# Editing an antibody Fv against an LSM domain protein from Eubacteriales

Target sequence: MVNIWDFANSSIVKLRTIEGNEYKGKVVCVDDAEEDEEVTEDSITIDVKGKYIGFNQSEIEIIEEVK

Starting heavy chain (HC) and light chain (LC), each numbered sequentially: VH: QVQLPESGPRLVKPSETLSLTCSVSGESVSSKNIFWTWIRQHPGKGLEWIGNIFNGGVTSYSPSLKTRLTISIDTSKNQFYLRLNSATAADTAVYYCAREKGFYVGRGVIIFQMDVWGQGTTVTVSS VL: DIVMTQSPLSLPVTPGEPASISCRSSQSLVDFEDNNDLDWYLQKPGQSPQLLIYLASTRYSGVPDRFSGSGSGTYFTLKISRVEAEDVGVYYCMQTLQVRLTFGQGTKVEIK

All structures and binding effects here are model predictions, and experiments might show otherwise.

## HC F112H + LC D31L

With HC F112H + LC D31L introduced, predicted binding stayed steady. Position 112 in CDR-H3 went from grazing target Tyr52 to grazing Lys51. In CDR-L1, Leu31 still lay against target Lys51 but could not form the aspartate's salt bridge. Hydrogen bonds nearby were both gained and lost, perhaps cancelling out. The starting sequence remained the working design.

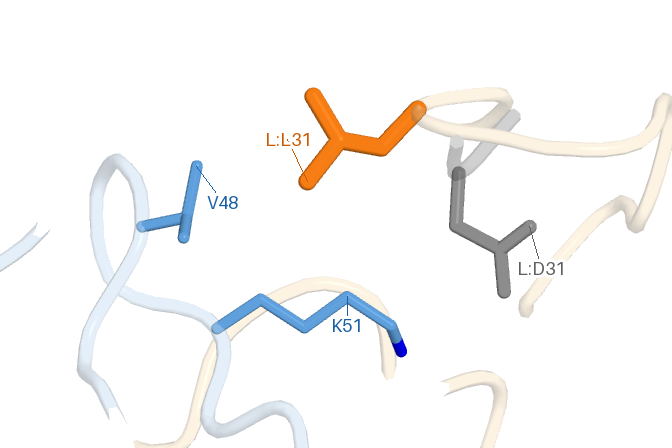
LC D31L near target Val48 and Lys51, with the old side chain gray, the new one orange and the target's residues blue. Dashes in these pictures mark polar contacts in a single prediction; some don't hold up in repeat predictions, and the text doesn't count them.

## LC D37N

With LC D37N present, the modelled hold on the target was about the same. Asp37 in CDR-L1 had formed a salt bridge with target Lys51, and the neutral amide replaced it with a hydrogen bond. A polar partner seemed sufficient here, and the edit was not kept.

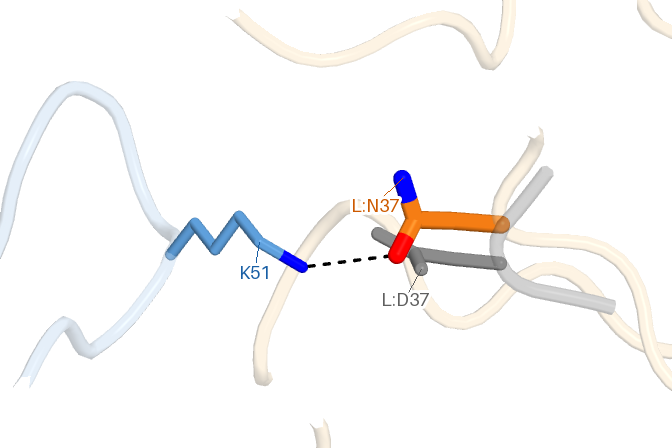
LC D37N beside target Lys51.

## LC T96S

LC T96S left predicted binding essentially unchanged. Threonine and serine at this CDR-L3 position both only brushed target Lys51, so the missing methyl group probably contributed little. Thr96 stayed.

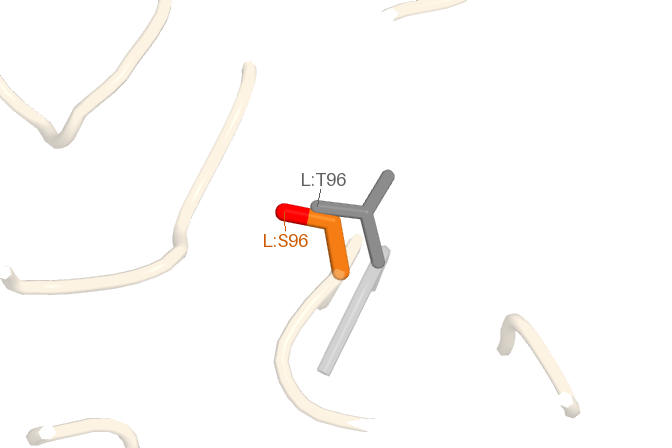
LC T96S, with no target residue close enough to be drawn.

## HC K32R + LC F32P

HC K32R + LC F32P kept computed affinity about level. In CDR-H1, arginine traded the lysine's salt bridge with target Asp31 for one with Glu34, and hydrogen-bonded to Ser43 and the Asp32 backbone. In CDR-L1, the smaller proline retained contact with target Tyr23 and Ile53 but no longer reached Val48. The pair was set aside.

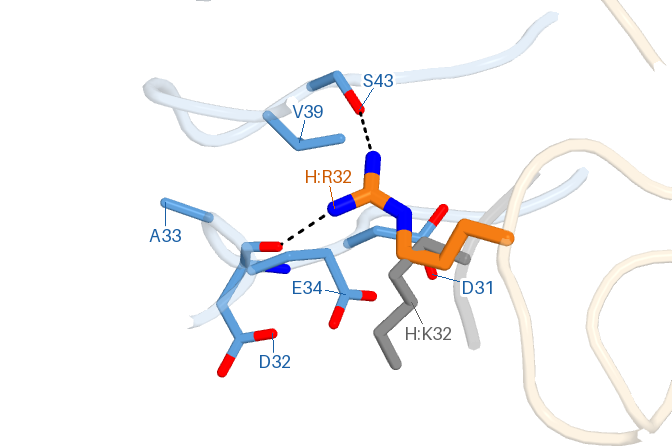
HC K32R among target Asp31, Asp32, Glu34, Val39 and Ser43.

## HC S30K + LC V99W

As for HC S30K + LC V99W, predicted binding stayed roughly where it was. HC Ser30 had skimmed target Glu34, while lysine found no lasting partner. In CDR-L3, Trp99 preserved the valine's backbone hydrogen bond with target Gly50 and its contact with Tyr52, adding packing against Gly50 and a hydrogen bond to Asp47. Among other shifts, HC Phe54 lost contact with target Thr45 and Tyr52, which may have offset the gains. Neither edit was kept.

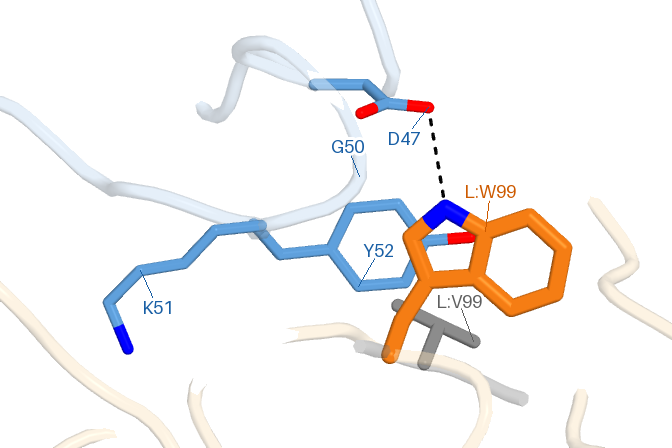
LC V99W near target Asp47, Gly50, Lys51 and Tyr52.

## HC G57R + LC F32P

Put simply, HC G57R + LC F32P made the binder stick far more tightly in the model. Gly57 in CDR-H2 had made no stable contact, whereas arginine formed a salt bridge with target Asp31, which HC Lys32 gave up. LC Pro32 again touched target Tyr23 and Ile53 but not Val48. A long, positive side chain plausibly suited this acidic site, although neither edit was tested alone. Both entered the working design.

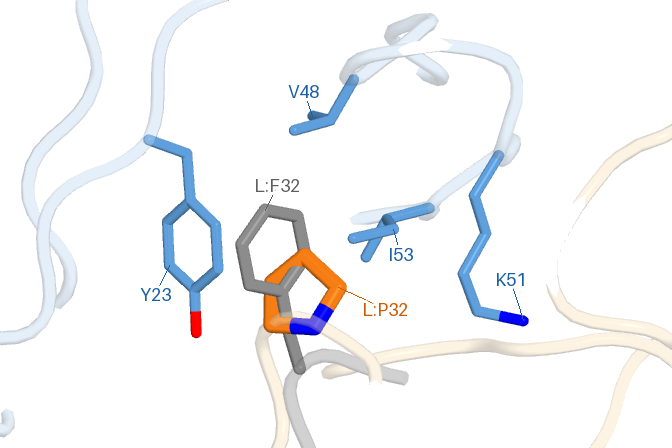
LC F32P near target Tyr23, Val48, Lys51 and Ile53.

## HC S30Y

Introducing HC S30Y gave steady predicted binding. Like serine, tyrosine made only glancing contact with target Glu34, and HC Lys32 lost a salt bridge with target Asp32. With both lysine and tyrosine failing to engage, position 30 appeared poorly placed to reach the target. Ser30 stayed.

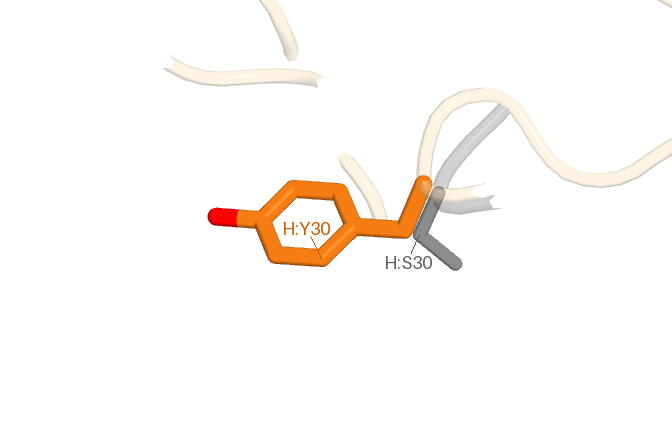
HC S30Y, with no target residue near enough to be shown.

## HC S31R

Once HC S31R was present, the modelled hold on the target tightened. Ser31 in CDR-H1 had hardly reached target Glu34, but arginine formed a salt bridge with Asp36, in a loop rich in acidic residues. Its length and positive charge likely explained the gain, which came even though HC Lys32 lost its bridge to target Asp32. Arg31 joined the working design.

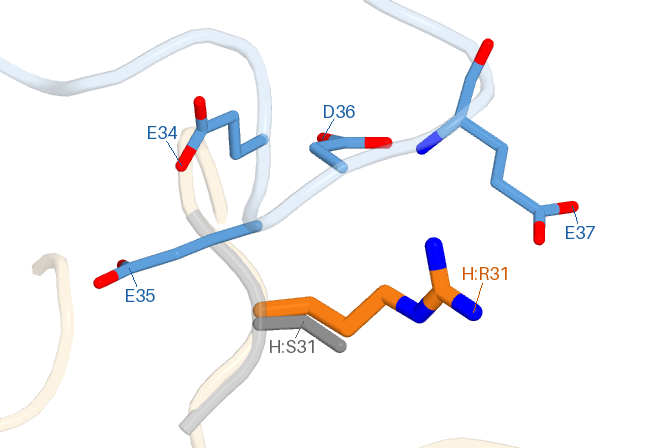
HC S31R beside target Glu34, Glu35, Asp36 and Glu37.

## HC R31K + HC I110M

HC R31K + HC I110M weakened predicted binding. Lys31 kept the salt bridge with target Asp36 and also paired with Glu38. In CDR-H3, Ile110 had rested against target Gly54 and shared a backbone hydrogen bond with it, while the more flexible methionine held no consistent contact. Losing that attachment to the strand was a plausible cause, but the two effects could not be separated. Both edits were dropped.

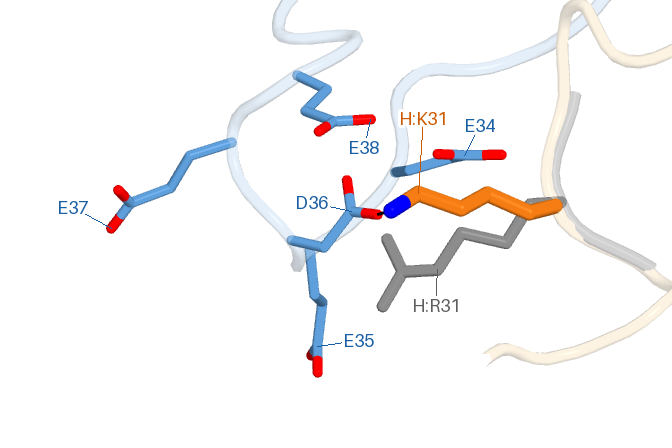
HC R31K along the target loop from Glu34 to Glu38.

## HC G108I

HC G108I raised computed affinity. Gly108 in CDR-H3 had offered a backbone hydrogen bond to target Asn56, and isoleucine instead packed against Ile53 and Phe55. Its neighbours also shifted: HC Val109 gained a backbone hydrogen bond with target Gly54, and HC Arg107 a salt bridge with Glu59.

Covering the hydrophobic patch and resettling the loop apparently outweighed the losses, which included HC Ile110's packing against target Gly54 and LC Asp31's salt bridge with target Lys51. Ile108 was carried forward.

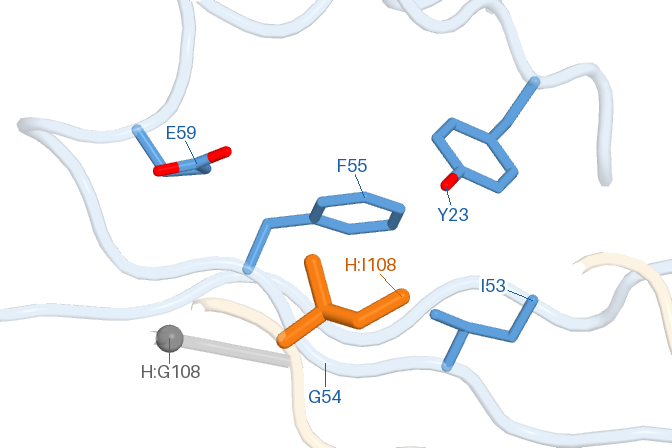
HC G108I near target Tyr23, Ile53, Gly54, Phe55 and Glu59, with the old binder laid onto the new pose.

## HC N33F + HC R107G

When it came to HC N33F + HC R107G, predicted binding got better. Asn33 in CDR-H1 had only grazed target Val39 and Thr45, whereas the phenyl ring settled against Val39, Ser43 and Gly54. In CDR-H3, Gly107 gave up the arginine's salt bridge with target Glu59 but made a backbone hydrogen bond with Asn56. Added nonpolar contact, glycine's backbone freedom or both could have been responsible. The pair entered the working design.

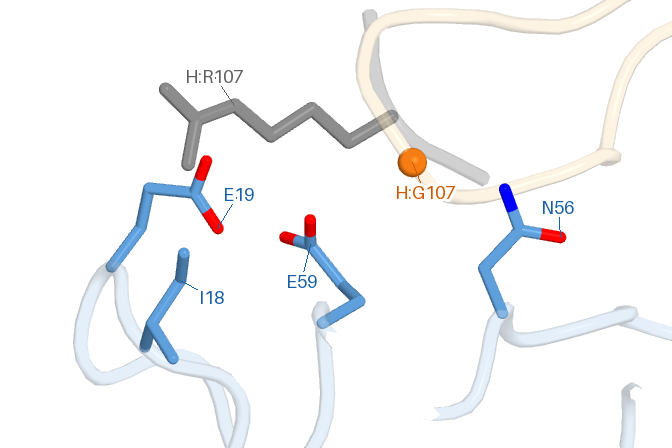
HC R107G near target Ile18, Glu19, Asn56 and Glu59.

## HC R31K + LC P32F

In short, HC R31K + LC P32F left the binder sticking about as before in the model. HC Arg31 now formed salt bridges with target Glu34 and Glu38, and lysine kept these while adding Asp36. LC Pro32 touched only target Ile53, and the restored phenylalanine also reached Tyr23 and Val48. These extra contacts brought no clear benefit, so the working design stood.

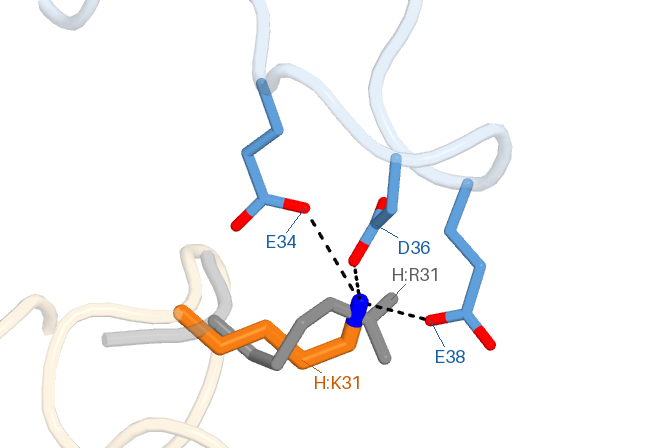
HC R31K near target Glu34, Asp36 and Glu38.

## HC V109L + LC V99A

With HC V109L + LC V99A introduced, predicted binding was looser. HC Leu109 kept the backbone hydrogen bond with target Gly54 and added packing there. LC Ala99 kept the valine's contacts with target Gly50 and Tyr52, while LC Asp31 lost touch with target Lys51. The contacts explained little, though each edit removed a β-branched residue that may have helped hold its backbone in place. Both valines stayed.

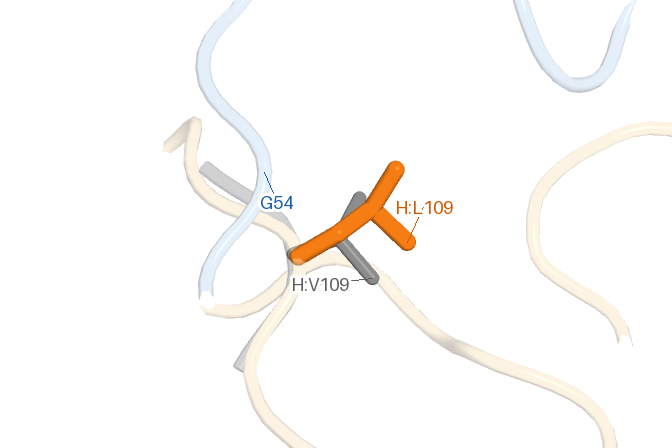
HC V109L beside target Gly54.

## HC F35W

With HC F35W in place, the modelled hold on the target loosened. Phenylalanine and tryptophan at this CDR-H1 position both packed against target Tyr52, so the contacts did not account for the drop. The larger ring may have fitted the space less well. Phe35 was retained.

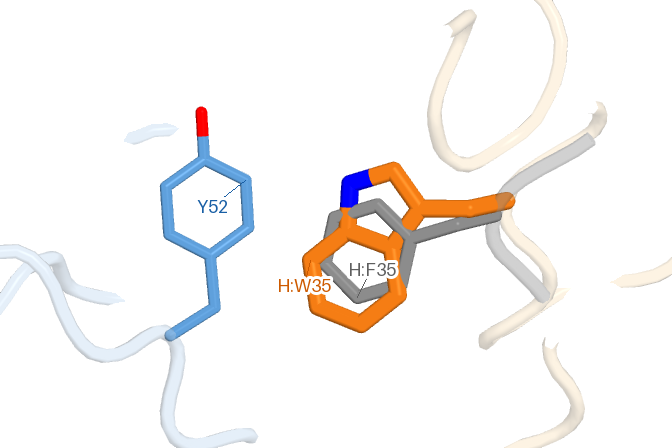
HC F35W against target Tyr52.

## HC V109S

HC V109S greatly weakened predicted binding. The backbone hydrogen bond with target Gly54 survived, and the only contact lost was HC Arg31's packing against target Glu34, which hardly explained so large a fall. Valine favors an extended backbone and may have shaped CDR-H3 for pairing with the target strand. That would fit both serine and the earlier leucine, neither of which is β-branched. The edit was rejected.

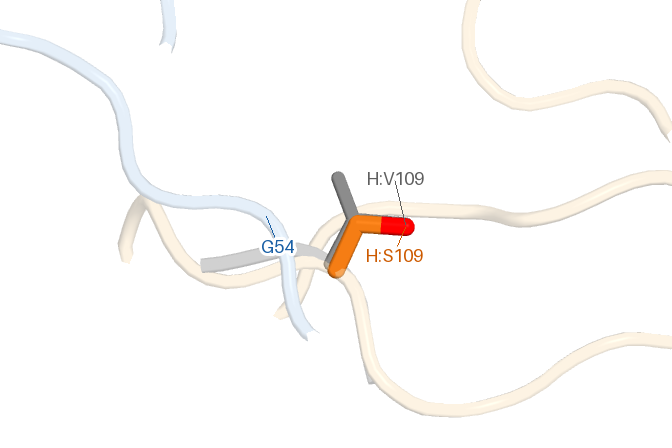
HC V109S next to target Gly54.

## LC E33D + LC Q98L

LC E33D + LC Q98L kept computed affinity about the same. The shorter acid in CDR-L1 still hydrogen-bonded to target Tyr23, and leucine in CDR-L3 lay against Gly50 as glutamine had. Both roles were preserved, and a new salt bridge from HC Arg31 to target Glu37 made no evident difference. Neither edit was adopted.

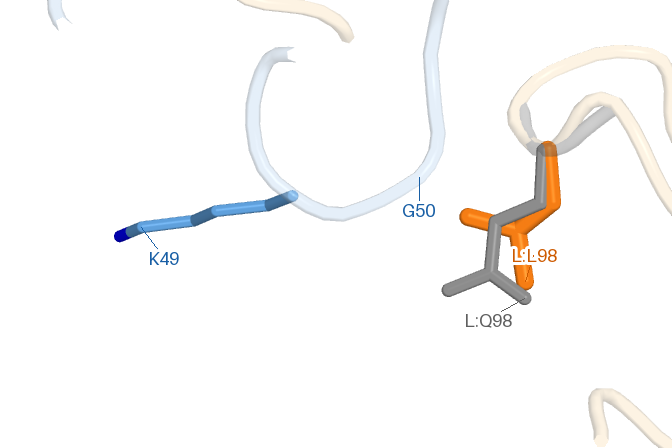
LC Q98L near target Lys49 and Gly50.

## HC K32R

As for HC K32R alone, predicted binding stayed where it was. Arginine kept the lysine's packing against target Asp31, Glu34 and Val39 and its backbone hydrogen bond to Glu34. It added a hydrogen bond to the target's Asp32 backbone, and HC Arg31 again reached target Glu37. Either long, basic side chain seemed to serve, and Lys32 remained.

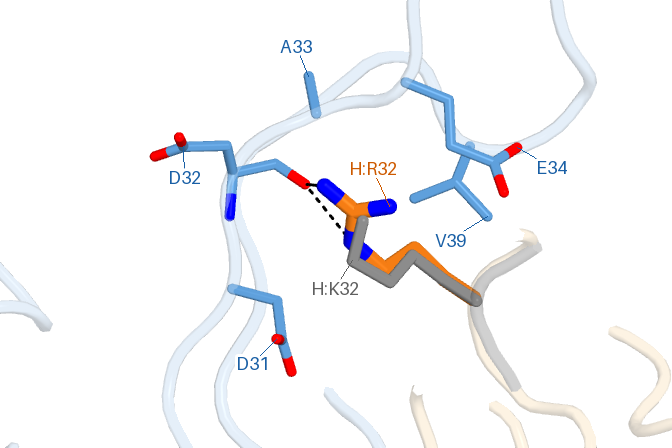
HC K32R among target Asp31, Asp32, Ala33, Glu34 and Val39.

## The final design

The best design carried HC S31R + N33F + G57R + R107G + G108I and LC F32P. It was predicted to bind far better than the start, with a confidently modelled interface.

Final sequences: VH: QVQLPESGPRLVKPSETLSLTCSVSGESVSRKFIFWTWIRQHPGKGLEWIGNIFNGRVTSYSPSLKTRLTISIDTSKNQFYLRLNSATAADTAVYYCAREKGFYVGGIVIIFQMDVWGQGTTVTVSS VL: DIVMTQSPLSLPVTPGEPASISCRSSQSLVDPEDNNDLDWYLQKPGQSPQLLIYLASTRYSGVPDRFSGSGSGTYFTLKISRVEAEDVGVYYCMQTLQVRLTFGQGTKVEIK

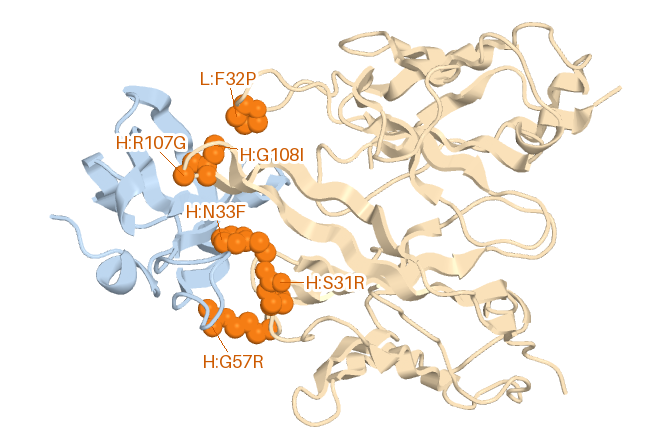
The whole final complex, with the target pale blue, the binder pale orange and the side chains that differ from the start as orange spheres.

## What this target wants from a binder

The predictions favored long, positive side chains facing the target's acidic stretch from Asp31 to Glu38. Arginine at HC 31 helped on its own, HC Arg57 paired with target Asp31 as part of the largest gain, and HC 32 accepted lysine or arginine.

They also favored hydrophobic cover and backbone pairing along the target from Gly50 to Asn56. HC Ile108 covered Ile53 and Phe55, HC Phe35 and Phe54 met Tyr52, and HC Ile110 lay against Lys51 and Ile53. HC Gly107, HC Val109 and LC Val99 supplied backbone hydrogen bonds. HC Phe33, against target Val39, Ser43 and Gly54, helped or was at least tolerated alongside Gly107.

The edits to avoid, by these predictions, were serine at HC 109 above all, tryptophan at HC 35, and the pairs HC R31K + HC I110M and HC V109L + LC V99A. Changes at HC 30 and conservative LC swaps around target Lys51 offered little. Extra contacts alone did not reliably improve predicted binding, and keeping a backbone hydrogen bond did not make its side chain dispensable.